# Shaping an antibody Fv against putative comE operon protein 1

The target is putative comE operon protein 1 from Oceanococcus atlanticus.

Target sequence: MLLAVLIHTWVWAAPVNINTASRERLDEELSGIGSVLADRIVRYREAHGPFRSPDEIQNVPYIGVKTFEKNRQRIQVQD

Starting Fv, with its heavy chain (HC) and light chain (LC) each numbered sequentially: VH: EVQLVESGGGLVKPGGSLKLSCAASGFTFSSHYMSWVRQTPEKRLEWVAMINPVTGFPYYPDSVKGRFTISRDNAKNTLYLQMSSLRSEDTAMYYCARNTEDGAFDYWGQGTLVTVSS VL: DIQMTQSPASQSASLGESVTITCLASQTILYVLAWYQQKPGKSPQLLIYAADNLADGVPSRFSGSGSGTKFSFKISSLQAEDFVSYYCQQNLHGIITFGGGTKLEIK

Modelled complex:
Amino acid sequence: MLLAVLIHTWVWAAPVNINTASRERLDEELSGIGSVLADRIVRYREAHGPFRSPDEIQNVPYIGVKTFEKNRQRIQVQD
Amino acid sequence: EVQLVESGGGLVKPGGSLKLSCAASGFTFSSHYMSWVRQTPEKRLEWVAMINPVTGFPYYPDSVKGRFTISRDNAKNTLYLQMSSLRSEDTAMYYCARNTEDGAFDYWGQGTLVTVSS
Amino acid sequence: DIQMTQSPASQSASLGESVTITCLASQTILYVLAWYQQKPGKSPQLLIYAADNLADGVPSRFSGSGSGTKFSFKISSLQAEDFVSYYCQQNLHGIITFGGGTKLEIK
């Protein structure tokens, strides 16, 4: 029986700071967030100031609980 | 079937206040964004408020910000619009409308008329 | 705010003809554009969403196209009930604006 110690490398998806990430990065990196929602994230932070917590992304129109939970581990508001 | 029924319209003097209600049925109200859209006597359509179904966060155009307050009661399937500091240009038919995820309004009520006149 | 310029404001046409209505956005709205029909004394009804998708139950003679800043709405083979008013609407940034409307009249 071969020992299962050969490869145990975990590659974590890089965090995405929703206060500083570009539209393009938001679109590319966050699951369920395409060009329209990415633009709304940027518009929201420009109009209302920076997000204070990751869950505040749900105030961006049409980003709901399902989309937030999919991205919970990736979303940051500070580096 | 989806139904939206507005009420509370009427005649009010400039500077006055009025609260509109919209009774919703035939869908899961608590899962949908809802809006108020008005139509002026000149037939222009103007969006005036939208509310997040989960957080209750409201959205307004500059023309009504500070004067109108949208709210919802998910337990009663009811949408509200509190209007204050009313002006003659607020005279319109006020519609309750259900938002879609792609940014449209797929169901509209029949409207309630608000007239702001001396 | 994104200004929507809808043209023409009114249009005459005959039964069986085709017409095209245009909406121009003052800045890109990607594809986030809808078209509505409004019969006299009635509330608006959704015809087209996301620029080119027919809403449920809408006849195939209605169509939409465009992206970015220029959008078109076409009615093929005009029926008597089509001589009413039409509006475009954008919602890219969460601040929603409508075009000025087009009244379609029978020639």

Every structure here, and every gain, loss or tie in binding, is computed rather than measured.

## 1. HC N99D

HC N99, in CDR-H3, only grazes target Y62. Can you tell me what N99D does to affinity?

It raises the predicted affinity, and this design becomes the incumbent, the one to beat. The aspartate hydrogen-bonds to Y62 and rests against it. That tyrosine also gains packing from HC M50 and a hydrogen bond from LC N91, while losing its contacts with HC T100 and E101. A carboxylate is plausibly a better partner than an amide for the tyrosine hydroxyl.

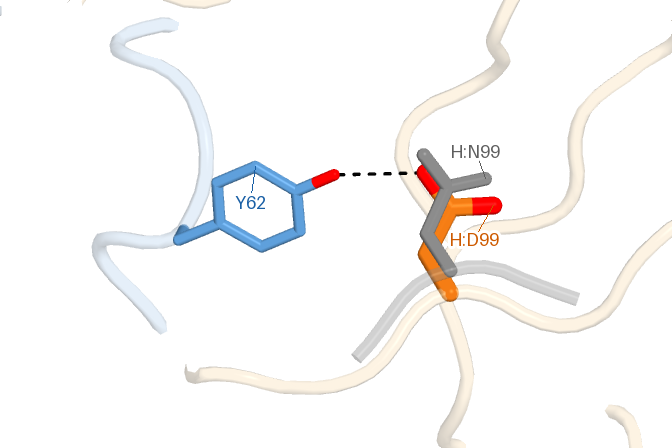
HC N99D beside target Y62, with the old side chain in gray, the new one in orange and the target in blue. The close-ups each come from a single predicted structure, whose polar contacts are dashed; the text goes by what most predictions agree on, which may be fewer bonds.

## 2. HC F57V

HC F57, in CDR-H2, lies against target N59. Would F57V tighten or loosen the grip on the target?

Loosen it, by prediction, so phenylalanine stays. Valine hardly reaches N59, probably because its short, branched side chain cannot cover the surface that a flat ring does.

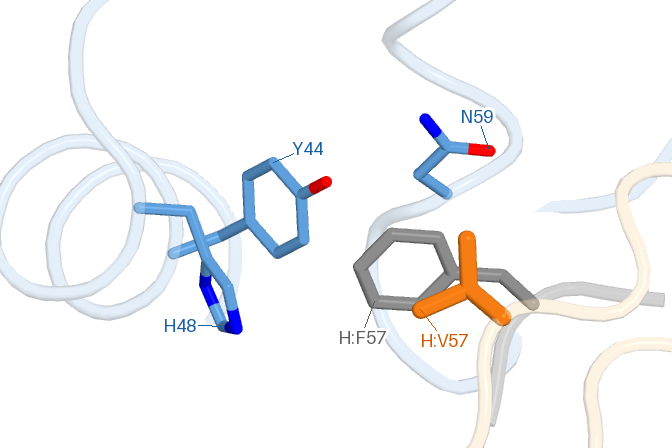
HC F57V with target Y44, H48 and N59.

## 3. LC V32T

LC V32, in CDR-L1, sits against target V36. Would you kindly tell me whether V32T improves affinity?

No, predicted affinity is steady, and the incumbent keeps valine. Threonine still meets V36, and a hydrogen bond appears elsewhere, between LC Q27 and target R43. Threonine has nearly the shape of valine, which may be all this contact needs.

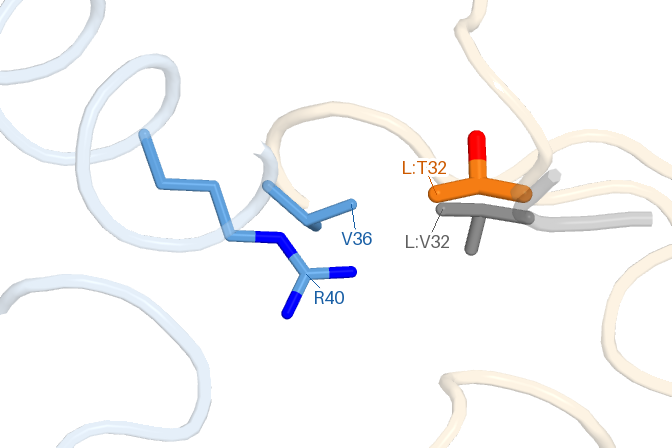
LC V32T with target V36 and R40.

## 4. HC F57Q

Return to HC F57 and its contact with target N59. Which word fits the binding of F57Q, stronger or weaker?

Weaker, as modelled, and the substitution is dropped. Glutamine only brushes target Y44 and N59. With both a small hydrophobic residue and a flexible polar one falling short, the broad aromatic face seems to be what matters.

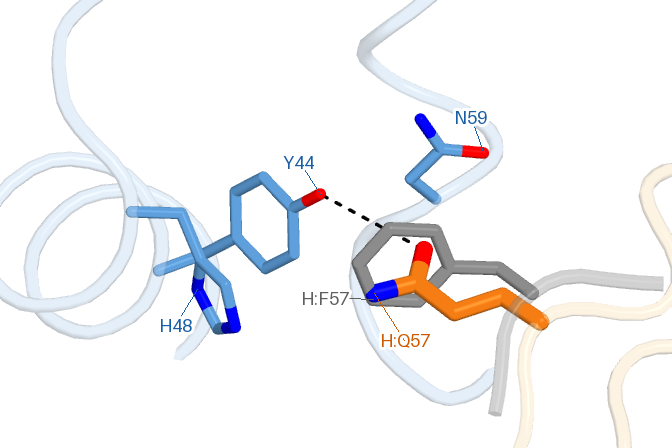
HC F57Q with target Y44, H48 and N59.

## 5. LC D52S

LC D52, in CDR-L2, has no lasting contact with the target. Would D52S bind better or worse than the incumbent?

Neither; it is predicted to bind about the same, and is not kept. Serine also stays clear of the target, which is presumably why removing the charge matters so little.

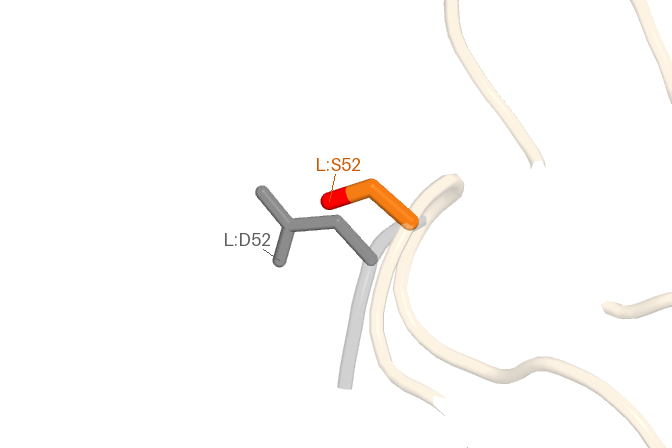
LC D52S, with no target residue near enough to draw.

## 6. HC E101N

HC E101, in CDR-H3, makes only glancing contact with target Y62 in the incumbent. What does E101N do to affinity?

It raises the computed affinity greatly, giving a new incumbent that carries HC N99D/E101N. Asparagine touches Y62 just as faintly, so the contacts do not explain the gain. One possibility is that a shorter, uncharged polar residue suits a loop that already holds the acidic HC D99.

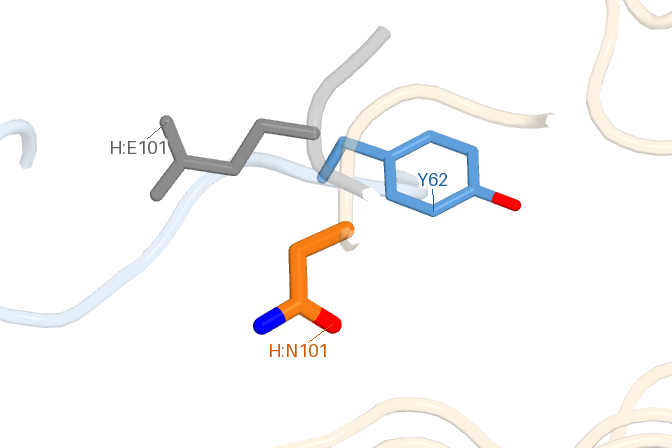
HC E101N beside target Y62.

## 7. HC F105L

HC F105, toward the end of CDR-H3, does not engage the target. Would F105L tighten or loosen the grip?

Neither, likely: predicted binding holds level, and phenylalanine remains. Leucine makes no steady contact either, and may be hydrophobic enough to fill the same role within the antibody.

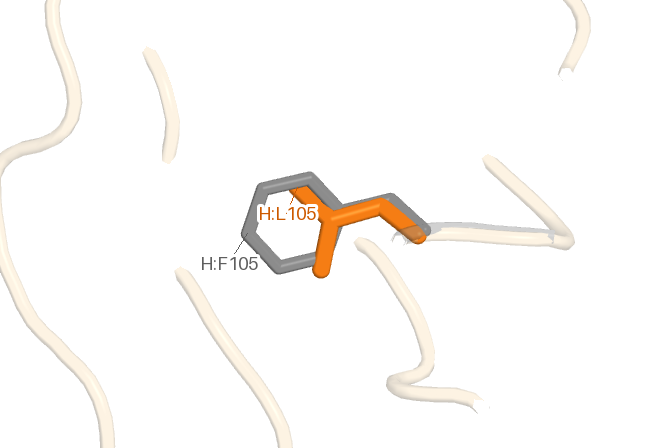
HC F105L, with no target residue close enough to show.

## 8. HC T100N

HC T100, in CDR-H3, has no stable hold on the target in the incumbent. Could you tell me whether T100N improves affinity?

No, the computed affinity is about the same, so threonine stays. Asparagine finds no target partner either, and exchanging these small polar residues appears to be tolerated.

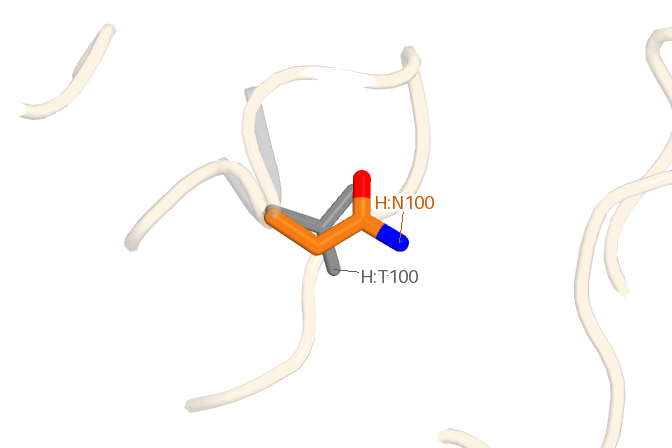
HC T100N, with no target residue in drawing range.

## 9. HC N101F

HC N101 skims target Y62, and N101F puts an aromatic ring in its place. Which would you pick for its binding, stronger or weaker?

Much weaker, by prediction, and asparagine is retained. The ring still only skims Y62, so again the contacts offer no explanation. Since phenylalanine is also neutral, lack of charge is evidently not enough; the small size or polarity of asparagine may help shape the loop.

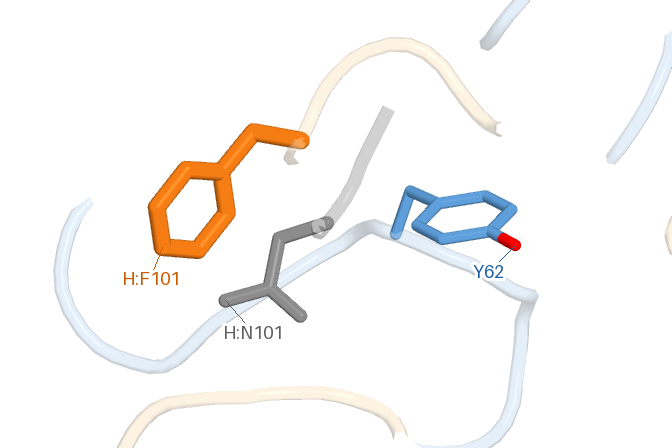
HC N101F beside target Y62.

## 10. LC D52S

LC D52 still lies away from the target, but the incumbent now includes HC E101N. On this background, would D52S bind better or worse?

Neither; modelled binding is about the same, and the incumbent stands. Serine again has no steady contact, suggesting that the change in CDR-H3 has not brought this position into play.

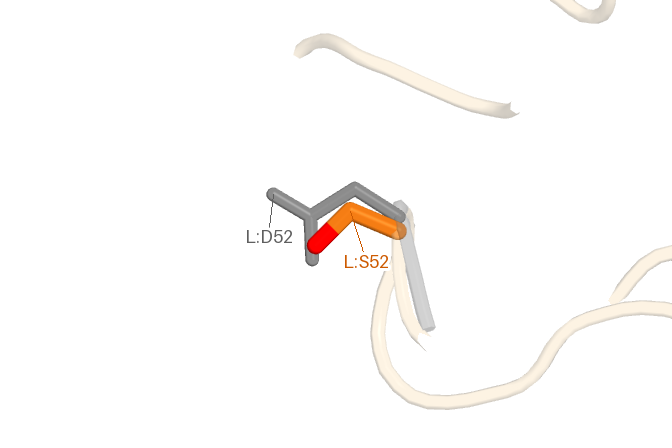
LC D52S, with no target residue near enough to appear.

## 11. HC Y33L

HC Y33, in CDR-H1, presses against target P61 and Y62 and hydrogen-bonds to the Y62 backbone. Can you say what Y33L does to affinity?

It lowers the predicted affinity sharply, so tyrosine stays. Leucine still meets Y62, as LC N91 now does by packing, but it loses both P61 and the hydrogen bond. Tyrosine probably does two jobs here, its ring covering the proline while its hydroxyl holds the backbone.

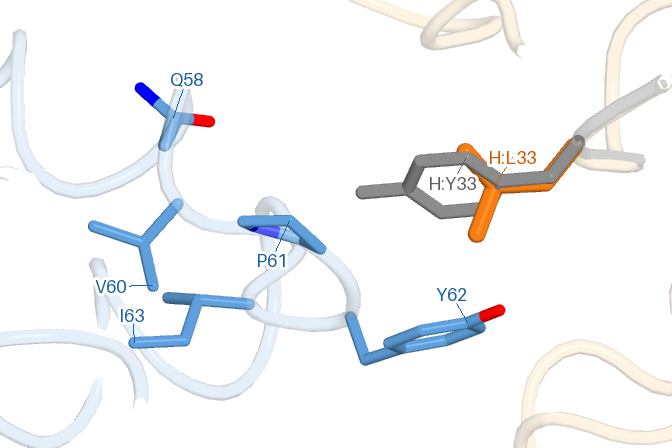
HC Y33L with target Q58, V60, P61, Y62 and I63.

## 12. LC N91R

LC N91, in CDR-L3, hydrogen-bonds to target Y62 and, through its own backbone, to target R40. Would N91R tighten or loosen the grip?

Loosen it greatly, as computed, and the design is set aside. The variant cannot be placed reliably on the target, so its contacts are unknown. A long, positive side chain might crowd Y62 or repel R40, but that is conjecture.

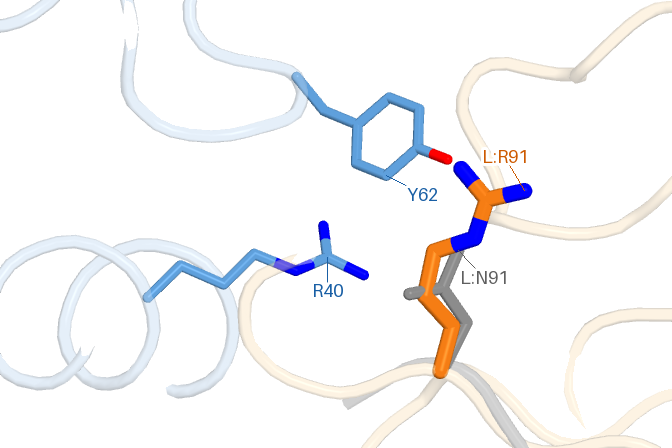
LC N91R laid onto the incumbent's pose, with target R40 and Y62.

## 13. LC G94W

LC G94, in CDR-L3, scarcely reaches target P61. May I ask whether G94W improves affinity?

No, predicted affinity is steady, and tryptophan is not adopted. Yet it spreads across target R43, Y44, A47, H48 and P61. The cost of replacing a flexible glycine or covering polar groups may offset that packing. A larger contact surface need not mean better predicted binding.

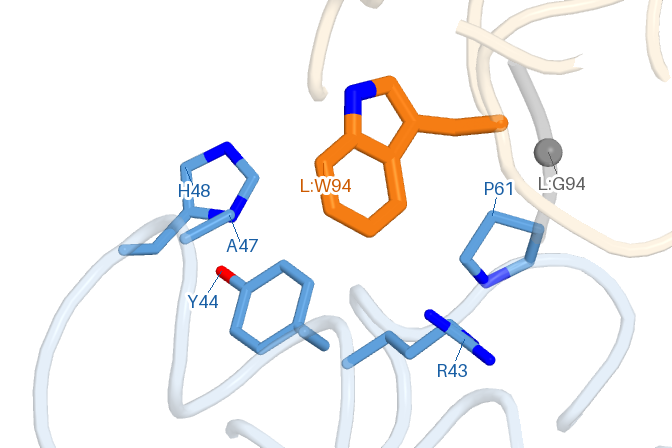
LC G94W with target R43, Y44, A47, H48 and P61.

## 14. HC Y59N

HC Y59, in CDR-H2, leans on target P61 and hydrogen-bonds to the backbone of target N59. Is binding stronger or weaker with Y59N?

Weaker, by prediction, so the incumbent is unchanged. Asparagine loses the hydrogen bond and only grazes P61. HC M50 picks up P61, but HC V54 comes off target V65, and HC T55 stops packing against target Q58 and N59. Asparagine is likely too short to stand in for tyrosine.

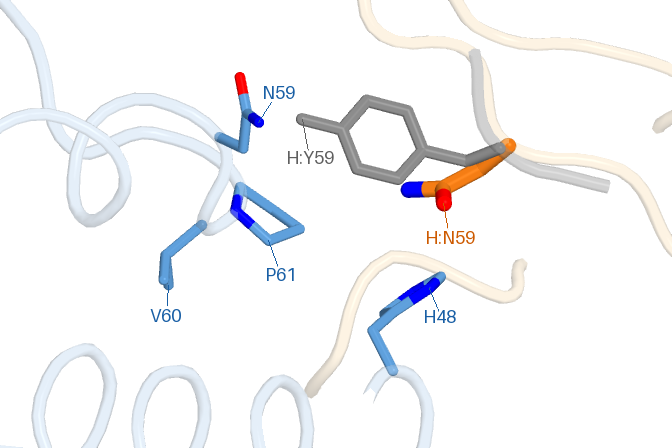
HC Y59N with target H48, N59, V60 and P61.

## 15. HC Y59V

Stay with HC Y59, which spans target P61 and the target N59 backbone. Would Y59V bind better or worse than the incumbent?

Far worse, as modelled, and tyrosine is kept. Valine has no lasting target contact. HC M50 again meets P61, but HC Y33 loses it, while HC V54 and T55 lose their packing with target V65 and Q58, respectively. Both replacements suggest that tyrosine's reach also steadies neighboring contacts.

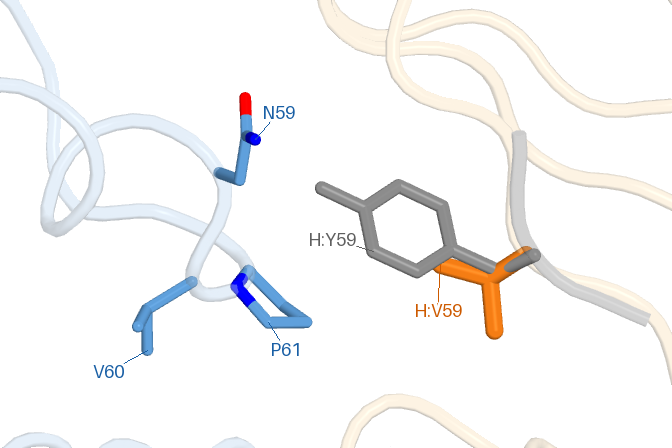
HC Y59V with target N59, V60 and P61.

## 16. HC D99N

HC D99 nestles against target Y62 and hydrogen-bonds to it. With HC E101N in place, what does D99N do to affinity?

It lowers the computed affinity steeply, and aspartate stays. Asparagine makes only faint contact with Y62. The HC T100 backbone regains its bond to that tyrosine, but packing is lost between HC M50 and Y62, HC V54 and target V65, and HC T55 and target N59. This reversal supports the idea that the carboxylate anchors Y62.

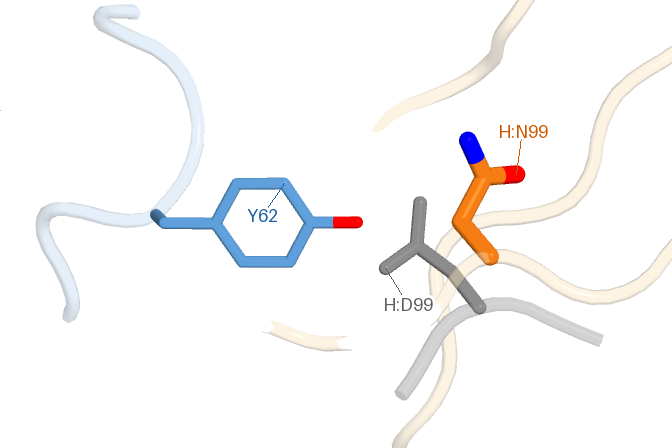
HC D99N beside target Y62.

## 17. HC P58K and LC D52S/G94D

HC P58, in CDR-H2, and LC D52 have no steady target contact, while LC G94 just brushes target P61. Would HC P58K together with LC D52S/G94D tighten or loosen the grip?

Tighten it, by prediction, and all three substitutions are kept. LC D94 hydrogen-bonds to target H48 and rests on P61, whereas HC K58 and LC S52 stay off the target. HC M50 shifts from target Y62 to P61, LC Q27 gains a hydrogen bond to target R43, and LC H93 loses one to target D39. The aspartate–histidine pairing is a plausible contributor, and D52S alone made little difference, but no design separates G94D from P58K, so the credit belongs to the combination.

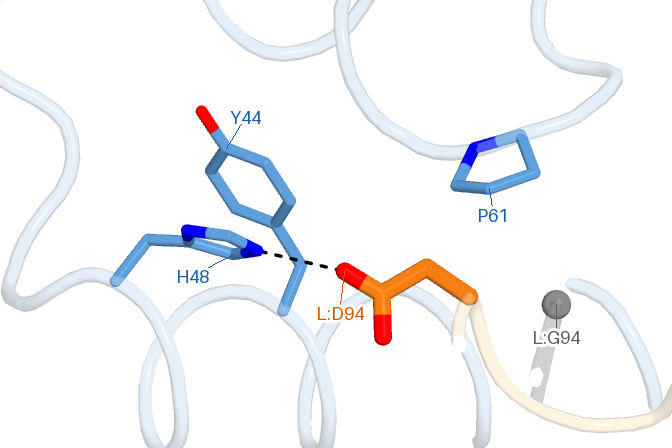
LC G94D with target Y44, H48 and P61.

## What this target wants from a binder

The best design overall carries HC P58K/N99D/E101N and LC D52S/G94D. It is predicted to bind far better than the starting Fv, and its interface is modelled with confidence.

Final sequence: VH: EVQLVESGGGLVKPGGSLKLSCAASGFTFSSHYMSWVRQTPEKRLEWVAMINPVTGFKYYPDSVKGRFTISRDNAKNTLYLQMSSLRSEDTAMYYCARDTNDGAFDYWGQGTLVTVSS VL: DIQMTQSPASQSASLGESVTITCLASQTILYVLAWYQQKPGKSPQLLIYAASNLADGVPSRFSGSGSGTKFSFKISSLQAEDFVSYYCQQNLHDIITFGGGTKLEIK

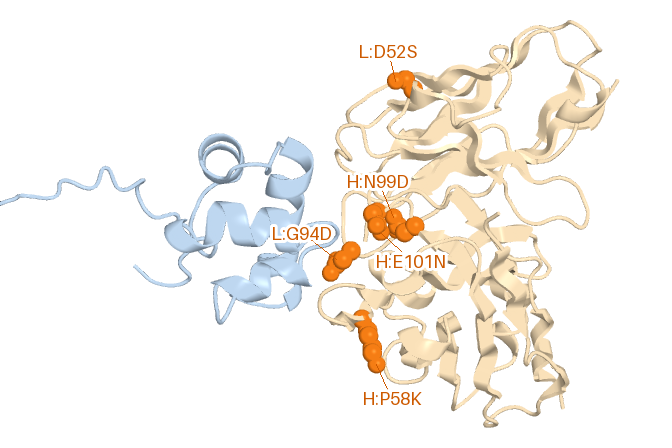
The whole final complex, with the target in pale blue, the binder in pale orange and the side chains that differ from the start as orange spheres.

The predictions favor a binder that surrounds the target loop at P61 and Y62. That calls for aspartate at HC 99 to hydrogen-bond to Y62, and for tyrosines at HC 33 and HC 59 to cover P61 while bonding to the target backbone. Phenylalanine is preferred at HC 57, where it lies against target Y44, H48 and N59. At HC 101, the small, neutral, polar asparagine fares much better than glutamate or phenylalanine, despite making little contact.

In the modelled complex, the light chain holds the helix running from target S35 to H48. LC L30, Y31, V32 and L92 gather around V36, and the backbones of LC N91 and L92 bond to R40. The predictions favor keeping asparagine at LC 91, which also bonds to target Y62. They support aspartate at LC 94, facing H48, with the caveat that it is seen only alongside HC P58K and LC D52S.

They argue against trading the aromatics at HC 33, 57 and 59 for smaller side chains, returning HC 99 to an amide, or putting arginine at LC 91. Little predicted gain comes from bulk alone at LC 94, from threonine at LC 32, or from mild single substitutions off the interface at LC 52, HC 100 and HC 105.